The target is a PaaI family thioesterase from Actinomycetota. The site combines an exposed β-strand edge and its neighbouring strands with a helix and the loop leading into it.

Target sequence: MRSCRAGGSAQSEGFPTHEPGVDPELDDGFREIIEDRAKHAPFYRLMGMEVAALWRGGALIRLEAGPAHLDESGSVHPGVIFALADAASGVSLATMFHRGSRRVVTVEMKVNFVAPAGEGALMGRGRVVAEDGEVAVCEAEVRDEKDVLVARSMATFMKVRSQ

Starting minibinder, 64 residues: DDDDEKIEVEPYKLDNGRYAYIVDYYDKKKNESAFIILFPKKSKKLSIEEIKKEAKKIIEFILS

The two are predicted to dock like this:
Amino acid sequence: MRSCRAGGSAQSEGFPTHEPGVDPELDDGFREIIEDRAKHAPFYRLMGMEVAALWRGGALIRLEAGPAHLDESGSVHPGVIFALADAASGVSLATMFHRGSRRVVTVEMKVNFVAPAGEGALMGRGRVVAEDGEVAVCEAEVRDEKDVLVARSMATFMKVRSQ
Amino acid sequence: DDDDEKIEVEPYKLDNGRYAYIVDYYDKKKNESAFIILFPKKSKKLSIEEIKKEAKKIIEFILS
Repeated sequence: MRSCRAGGSAQSEGFPTHEPGVDPELDDGFREIIEDRAKHAPFYRLMGMEVAALWRGGALIRLEAGPAHLDESGSVHPGVIFALADAASGVSLATMFHRGSRRVVTVEMKVNFVAPAGEGALMGRGRVVAEDGEVAVCEAEVRDEKDVLVARSMATFMKVRSQ
Repeated sequence: DDDDEKIEVEPYKLDNGRYAYIVDYYDKKKNESAFIILFPKKSKKLSIEEIKKEAKKIIEFILS
């Protein structure tokens, strides 16, 4: 019996095949993220953030830190780091949605700041750790362009329907 | 196998005129795969080889 699941209809030659409808059709979760971020959501534009990569259960968010992101010490403000970690975690969870519009709501987030960051590119990497019903736990790391760990986070999200 | 890794890239034009790239990766020997979508910083359409280079960095990160 042939499977019609993701990854194609037949296993030949040992290479993965695209899912039916992948070109130009995308999974609902990825499609929603792409469509939303293609509009350059106002908060992302305000913060200088954009999606850099998506995969099932994960995301990379790029933030270009400039003078407006710095605190009085000349380091990137911790609020900026919070925003990047939250974005990376929330988008990573959004990649898990298969059907229907869903929104992610941050319930709680803890961030450990382990090194200062300066101007330049920051990368937030989000990963879904666990899901149970409408609740999910995600973690994120923020690193600078020298790959120095700036911060690490753990967060709890609720998955809610978009009206 | 001599041919144990394959990366396939498909450009996807966004509504704002920029490109995303759909990447399928498979390593037959390790039985590892990844499906990623890349959004490069540059707005111009990039070559397949440029995208494969970027994709390998992300794929290593995902599979590590």

Every structure and binding outcome described here comes from a prediction model, and none has been measured.

The binder's third strand and the loop after it run along the target's strand edge, with backbone hydrogen bonds from binder Ile37 to target Leu54 and from binder Phe39 to target Ala52. The binder's helix rests against target Trp55, Leu60 and Arg125. All edits are in the binder, and each mutant is built from and compared with the current lead, initially the starting design.

## Mutant 1: Lys41Arg

Lys41, in the loop after the third strand, lies against target Arg62 and forms a salt bridge with target Glu64. With arginine, predicted affinity is essentially unchanged, and the edit is not kept. Both contacts survive, but the new positive charge sits close to that of Arg62, which may offset any benefit.

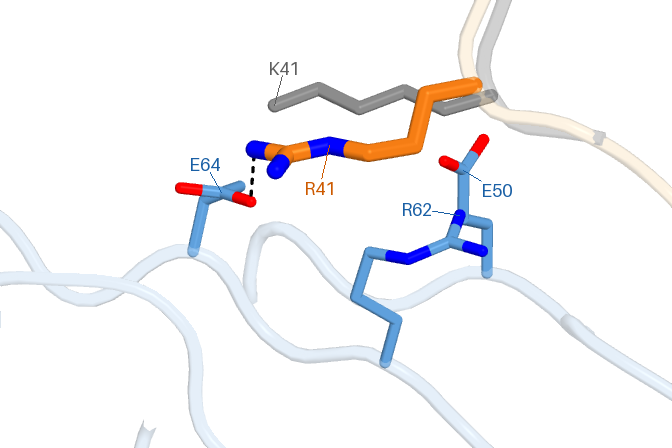
Lys41Arg near target Glu50, Arg62 and Glu64, with the old side chain gray, the new one orange and target residues blue. Each close-up shows one of several predicted models, with close polar atoms joined by dashes; the description keeps to bonds found in a majority of the models.

## Mutant 2: Asn16Thr

Asn16, in the loop between the first two strands, only grazes target Ala38. The model finds this mutant about as likely to bind, so the current lead stays. Threonine makes no lasting contact, suggesting that the original touch contributes little.

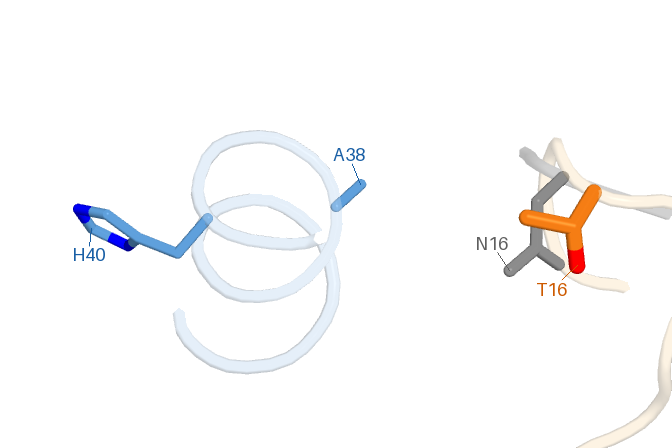
Asn16Thr with target Ala38 and His40.

## Mutant 3: Glu8Asp

Glu8, on the first strand, has no stable partner on the target. Shortening it leaves predicted affinity level, and the edit is dropped. Aspartate keeps the charge and merely brushes target Arg5 and Ser9, while a shift in pose takes binder Tyr12 off target Leu26 at no evident cost.

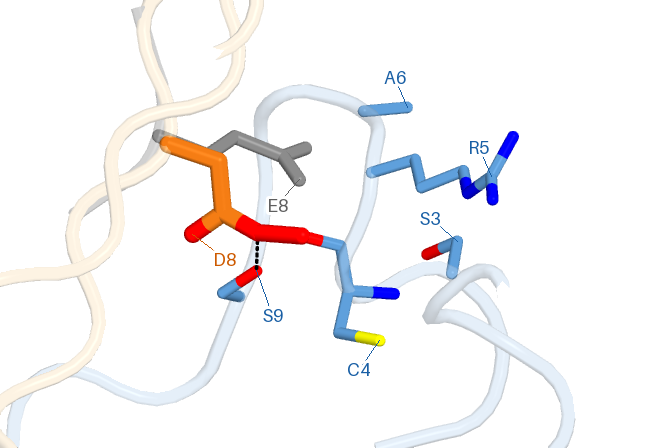
Glu8Asp near target Arg5 and Ser9, with the old binder laid onto the new pose.

## Mutant 4: Tyr12Ile/Ile36Ser/Lys41Thr

First-strand Tyr12 packs against target Leu26, third-strand Ile36 skims target Leu54 and Trp55, and Lys41 pairs with target Glu64. Predicted affinity is far lower, and the mutant is discarded. The binder adopts a different pose, with only glancing contacts from Ile12 and Ser36 and nothing steady from Thr41. Losing aromatic packing and a salt bridge together may be too much, though no single edit can be blamed.

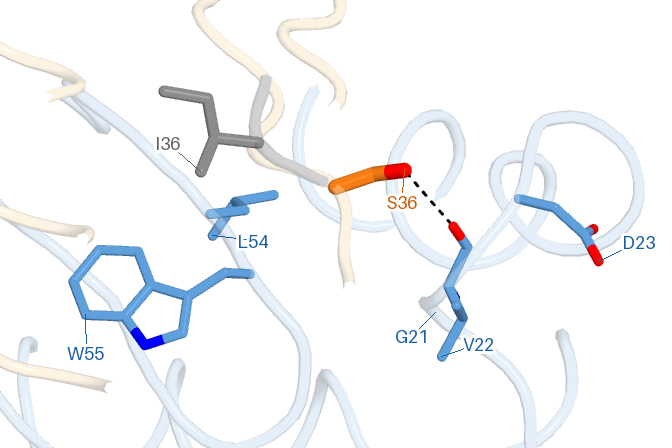
Ile36Ser with target Val22, Leu54 and Trp55.

## Mutant 5: Glu10Asp/Asp24Leu/Phe61Tyr

Glu10 and Asp24, on the first and second strands, do not engage the target, while Phe61 in the helix leans on target Arg125. Predicted affinity hardly moves, and the starting design stays. Positions 10 and 24 remain free. Tyr61 keeps the packing and adds a hydrogen bond to Arg125, perhaps worth little because it replaces bonds to water.

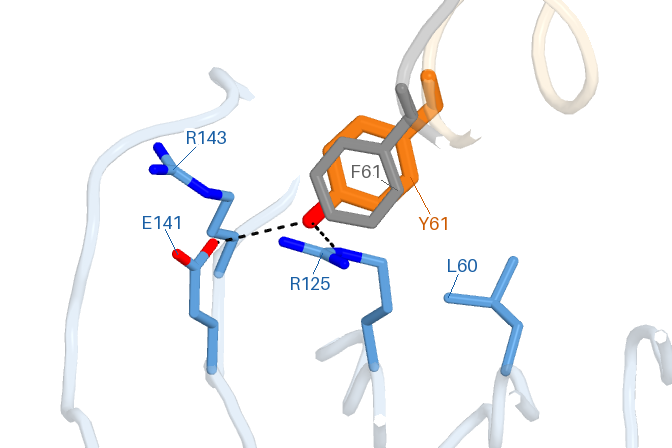
Phe61Tyr with target Leu60, Arg125, Glu141 and Arg143.

## Mutant 6: Lys6Ile/Glu10Ser/Ile37Leu

Lys6 and Glu10 are first-strand residues without steady contacts, whereas Ile37 meets target Phe30 and pairs with the backbone of target Leu54. By the model, binding is about as likely as before, and nothing is carried forward. The first two positions stay out of contact. Leu37 preserves both interactions and also packs against Leu54, so a similarly sized hydrophobic residue seems acceptable here.

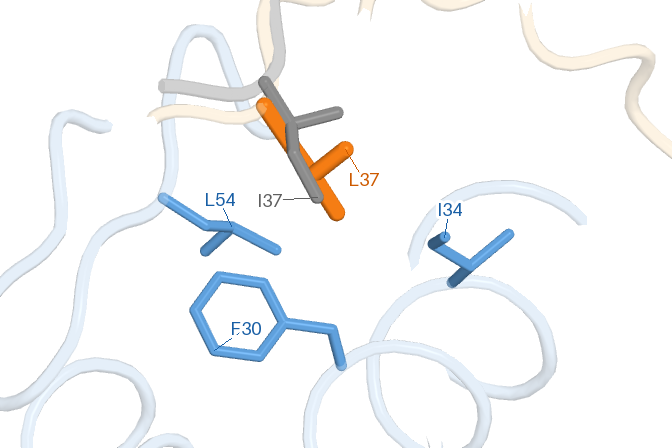
Ile37Leu with target Phe30, Ile34 and Leu54.

## Mutant 7: Glu8Leu/Leu38Val/Phe39Glu

Glu8 is free, and third-strand Leu38 lightly touches target Ala52 and Ala53. Phe39 sits among target Ile34, Val51, Ala52 and Leu54. This mutant is far less likely to bind, by the model, and is dropped.

Glu39 retains the backbone hydrogen bonds to target Ala52 and Arg62 but none of the packing, and binder Ile58 leaves target Trp55. Leu8 and Val38 make only faint contacts. A carboxylate facing a hydrophobic patch is the likeliest cause, although that edit is not tested alone.

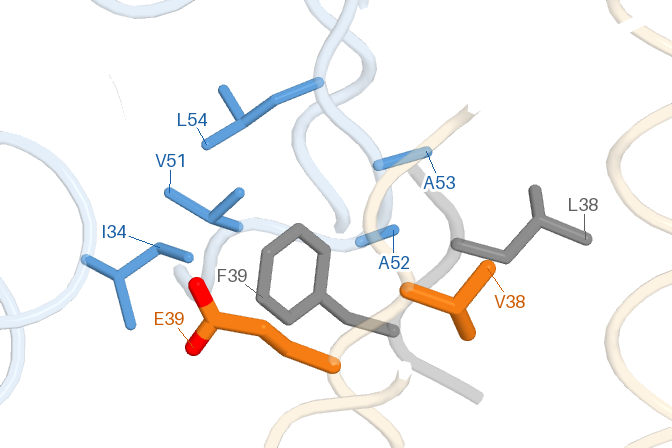
Phe39Glu and Leu38Val with target Ile34 and Val51 through Leu54.

## Mutant 8: Ala34Leu/Phe35Lys/Phe39Leu

On the third strand, Ala34 has no regular contact and Phe35 lies on target Phe30, while Phe39 covers the hydrophobic patch just described. Predicted affinity is higher, and all three edits enter the current lead.

Leu39 holds target Ile34, Val51 and Ala52 and the backbone bonds, but gives up target Leu54. Binder Leu34 is free, Lys35 only brushes target Leu54 and Trp55, and binder Asp15 approaches the like charge of target Glu35. These contacts do not explain the gain, though they suggest that the patch needs no aromatic ring.

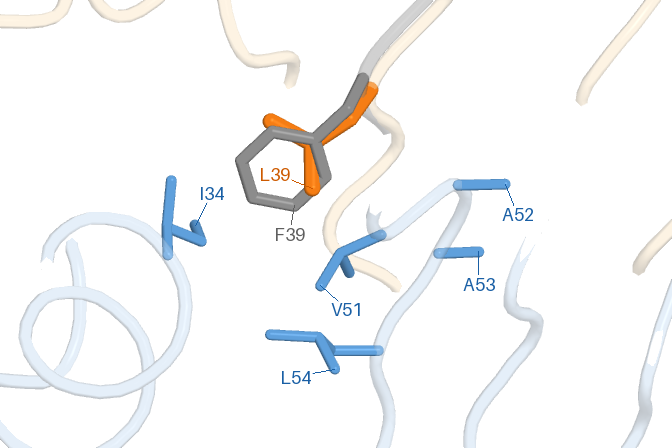
Phe39Leu with target Ile34 and Val51 through Leu54.

## Mutant 9: Tyr12His/Ile36Leu/Ile62Met

In the current lead, Tyr12 rests on target Leu26, and both Ile36 and the helix residue Ile62 press against target Trp55. The edits lower predicted affinity sharply and are not kept. Met62 still reaches Trp55, but Leu36 scarcely does, and His12 has no stable contact. Loosening two separate parts of the interface at once plausibly accounts for the drop.

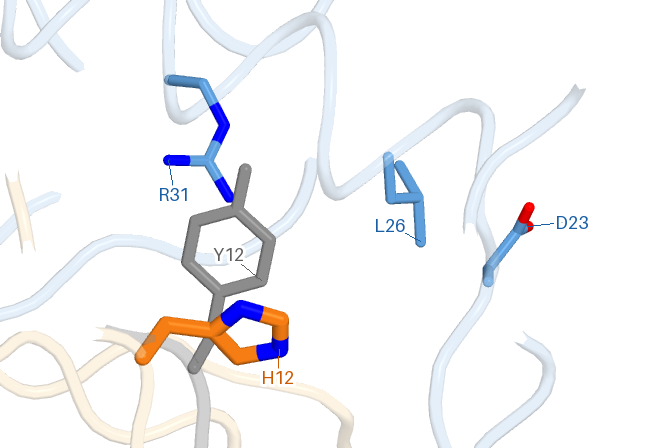
Tyr12His with target Asp23, Leu26 and Arg31.

## Mutant 10: Phe61Met

Phe61, near the end of the helix, packs only against target Arg125. Methionine makes the design more likely to bind, by the model, and this becomes the current lead. Met61 contacts target Trp55 and Leu60 as well as Arg125, with which it also gains a backbone hydrogen bond. Its flexible, nonpolar side chain probably settles among these residues more easily than a rigid ring.

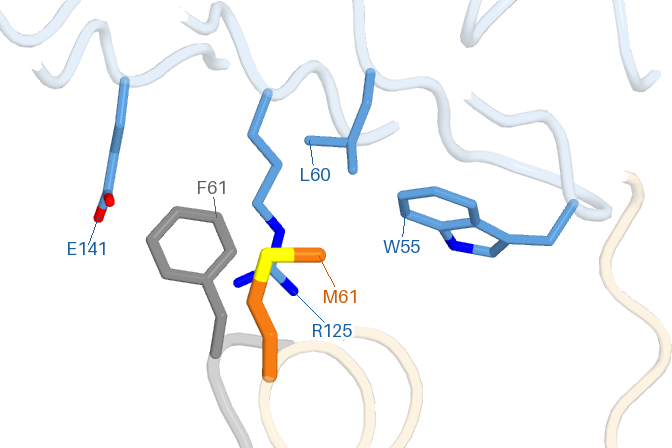
Phe61Met with target Trp55, Leu60 and Arg125.

## Mutant 11: Tyr12Lys/Ile36Phe/Ile58Ala

Tyr12 now touches target Leu26 and hydrogen-bonds to target Arg31. Ile36 meets target Trp55, and Ile58 in the helix meets target Leu60. Predicted affinity is about the same, so the current lead stands.

Phe36 keeps Trp55, but Lys12 and Ala58 make only marginal contacts, and binder Met61 loses its packing against Trp55 and target Arg125. New packing and a backbone hydrogen bond between binder Asp15 and target Glu35 may compensate in part.

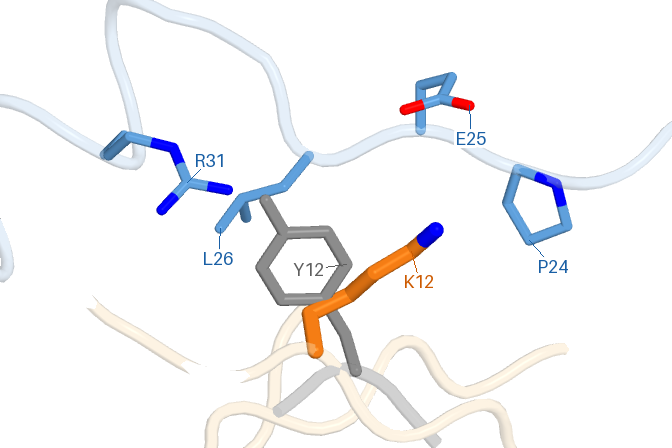
Tyr12Lys with target Pro24, Glu25, Leu26 and Arg31.

## Mutant 12: Ile36Phe

Here Ile36, which lies against target Trp55, changes alone. Predicted affinity is lower, and isoleucine stays. The ring still contacts Trp55, but binder Tyr12, Ile22 and Ile37 all lose target Leu26, while the first strand gains contacts with target Arg31 and Glu35. The extra bulk seems to displace the binder, a cost that the accompanying edits in mutant 11 apparently offset.

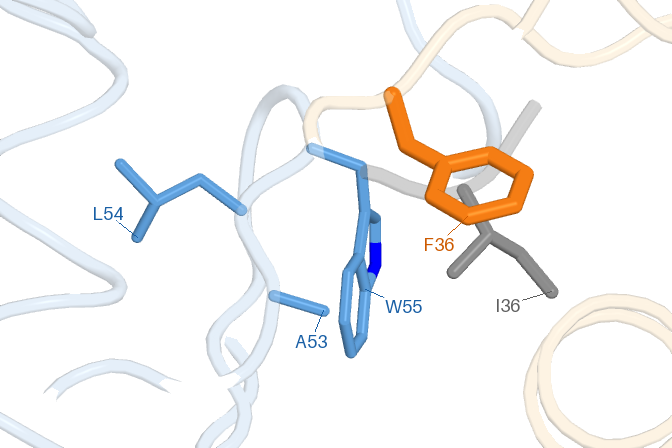
Ile36Phe with target Ala53, Leu54 and Trp55.

## Mutant 13: Asp15Phe

Asp15, in the loop after the first strand, sits near another negative charge, target Glu35. The model rates the mutant less likely to bind, and it is set aside. Phenylalanine removes the repulsion and packs against Glu35, but binder Ile36 comes away from target Trp55. That distant loss may outweigh the local gain.

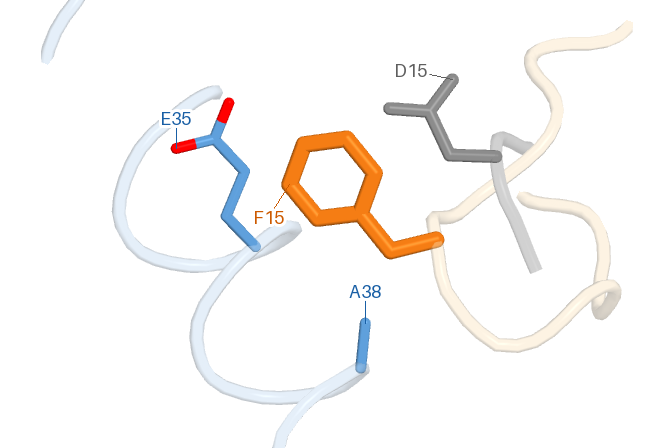
Asp15Phe with target Glu35 and Ala38.

## Mutant 14: Ile37Thr/Leu39Phe/Ile62Leu

Ile37 spans target Leu26 and Phe30, Leu39 covers target Ile34, Val51 and Ala52, and Ile62 touches target Trp55. Together the edits give lower predicted affinity, and none is retained.

Thr37 keeps Leu26 and the strand pairing but loses Phe30. Phe39 regains target Leu54, Leu62 holds Trp55, and binder Met61 loses its hydrogen bond to target Arg125. The small, polar threonine is a reasonable suspect, but the return to phenylalanine could also contribute.

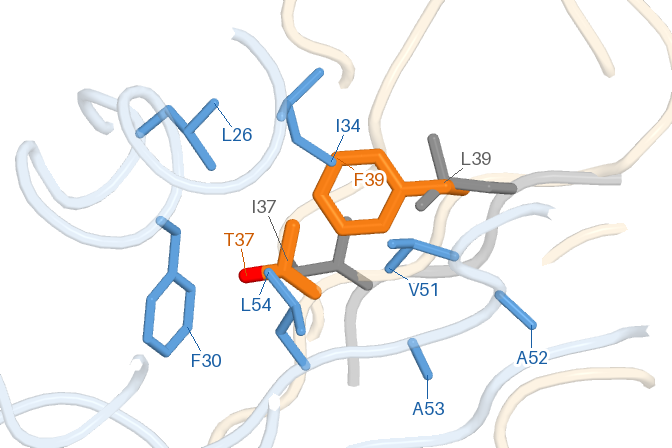
Leu39Phe and Ile37Thr with target Leu26, Phe30, Ile34 and Leu54.

## Mutant 15: Tyr12Lys/Lys35Pro/Leu39Ile

Tyr12 engages target Leu26 and Arg31, Lys35 grazes target Leu54 and Trp55, and Leu39 occupies the hydrophobic patch. Binding is less likely, by the model, so the current lead remains.

Ile39 and Pro35 reproduce the old contacts, but Lys12 only skims Arg31. Binder Ile36 loses Trp55, and binder Ile37 loses Leu26. Since Lys12 is tolerated in mutant 11, proline distorting the third strand is a plausible, unproven cause.

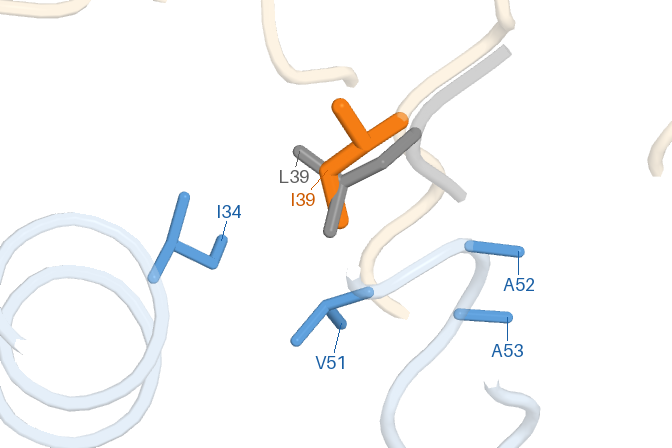
Leu39Ile with target Ile34, Val51, Ala52 and Ala53.

## Mutant 16: Ile37Thr/Leu39Phe/Met61Lys

Ile37 lies on target Leu26 and Phe30, Leu39 on the patch around target Val51, and Met61 on target Trp55, Leu60 and Arg125. Predicted affinity falls, and the mutant is dropped.

Phe39 again adds target Leu54, but Thr37 keeps only its backbone pairing. Lys61 retains the hydrogen bond to Arg125 and trades its packing for a salt bridge to target Asp147. That ion pair probably cannot repay the nonpolar contact lost at two positions.

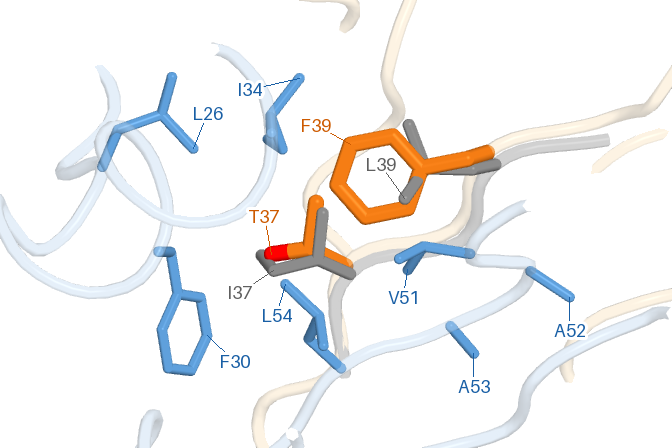
Leu39Phe and Ile37Thr with target Leu26, Phe30, Val51 and Leu54.

## Mutant 17: Ser64Asn

Ser64, the binder's last residue, makes no persistent contact. Predicted affinity is effectively unchanged, and serine stays. Asparagine finds no partner either, as expected for a polar swap away from the interface.

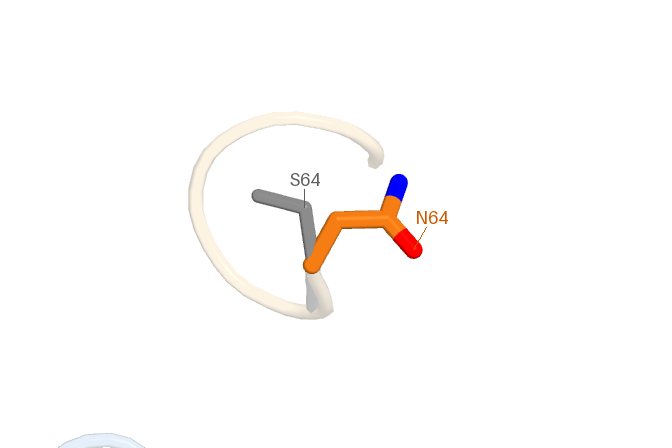
Ser64Asn, with the old binder laid onto the new pose and no target residue near enough to draw.

## Mutant 18: Pro40Gln

Pro40, in the loop between Leu39 and Lys41, just brushes target Arg62. With glutamine, predicted affinity is far lower, and the edit is rejected. Gln40 has no steady contact. Binder Tyr12 and Ile22 lose target Leu26, and binder Ile36 loses target Trp55, although new contacts include a salt bridge from binder Lys35 to target Asp27. Proline's restricted backbone probably shapes the loop and so positions the adjoining strand.

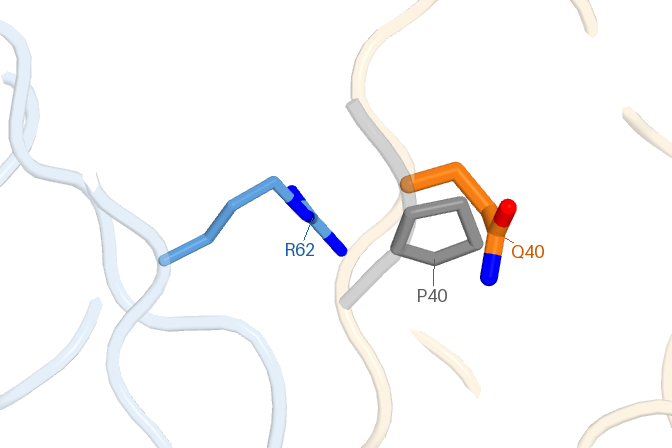
Pro40Gln with target Arg62.

## The final design

The best design is mutant 10, carrying Ala34Leu/Phe35Lys/Phe39Leu/Phe61Met, with far higher predicted affinity than the starting design.

Final sequence: DDDDEKIEVEPYKLDNGRYAYIVDYYDKKKNESLKIILLPKKSKKLSIEEIKKEAKKIIEMILS

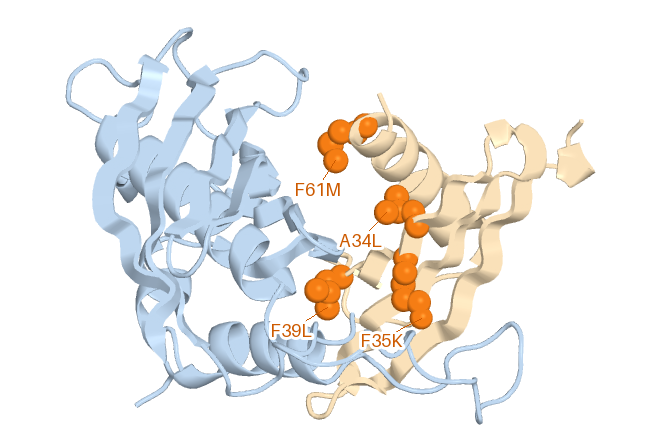
The final complex, with the target pale blue, the binder pale orange and side chains that differ from the start as orange spheres.

## What this target wants

The predictions favor backbone pairing with target Ala52 and Leu54, surrounded by medium-sized hydrophobic side chains. Binder position 37 takes isoleucine or leucine against target Phe30, and leucine at 39 suits target Ile34 and Val51. Binder Ile36, Ile58, Met61 and Ile62 cover target Trp55 and Leu60, with methionine the only gain traced to a single edit. At the rim, binder Arg18 and Lys41 pair with target Glu50 and Glu64, and binder Tyr12 meets target Leu26 and Arg31, though it is replaceable in one combination.

The model also favors keeping binder Pro40, despite its minimal contact, and disfavors phenylalanine as a lone edit at 15 or 36. Combined edits argue less firmly against charge at binder positions 39 and 61, small polar residues at 36 and 37, and proline at 35. A new hydrogen bond or salt bridge is no guarantee of higher predicted affinity, especially when hydrophobic packing is lost elsewhere.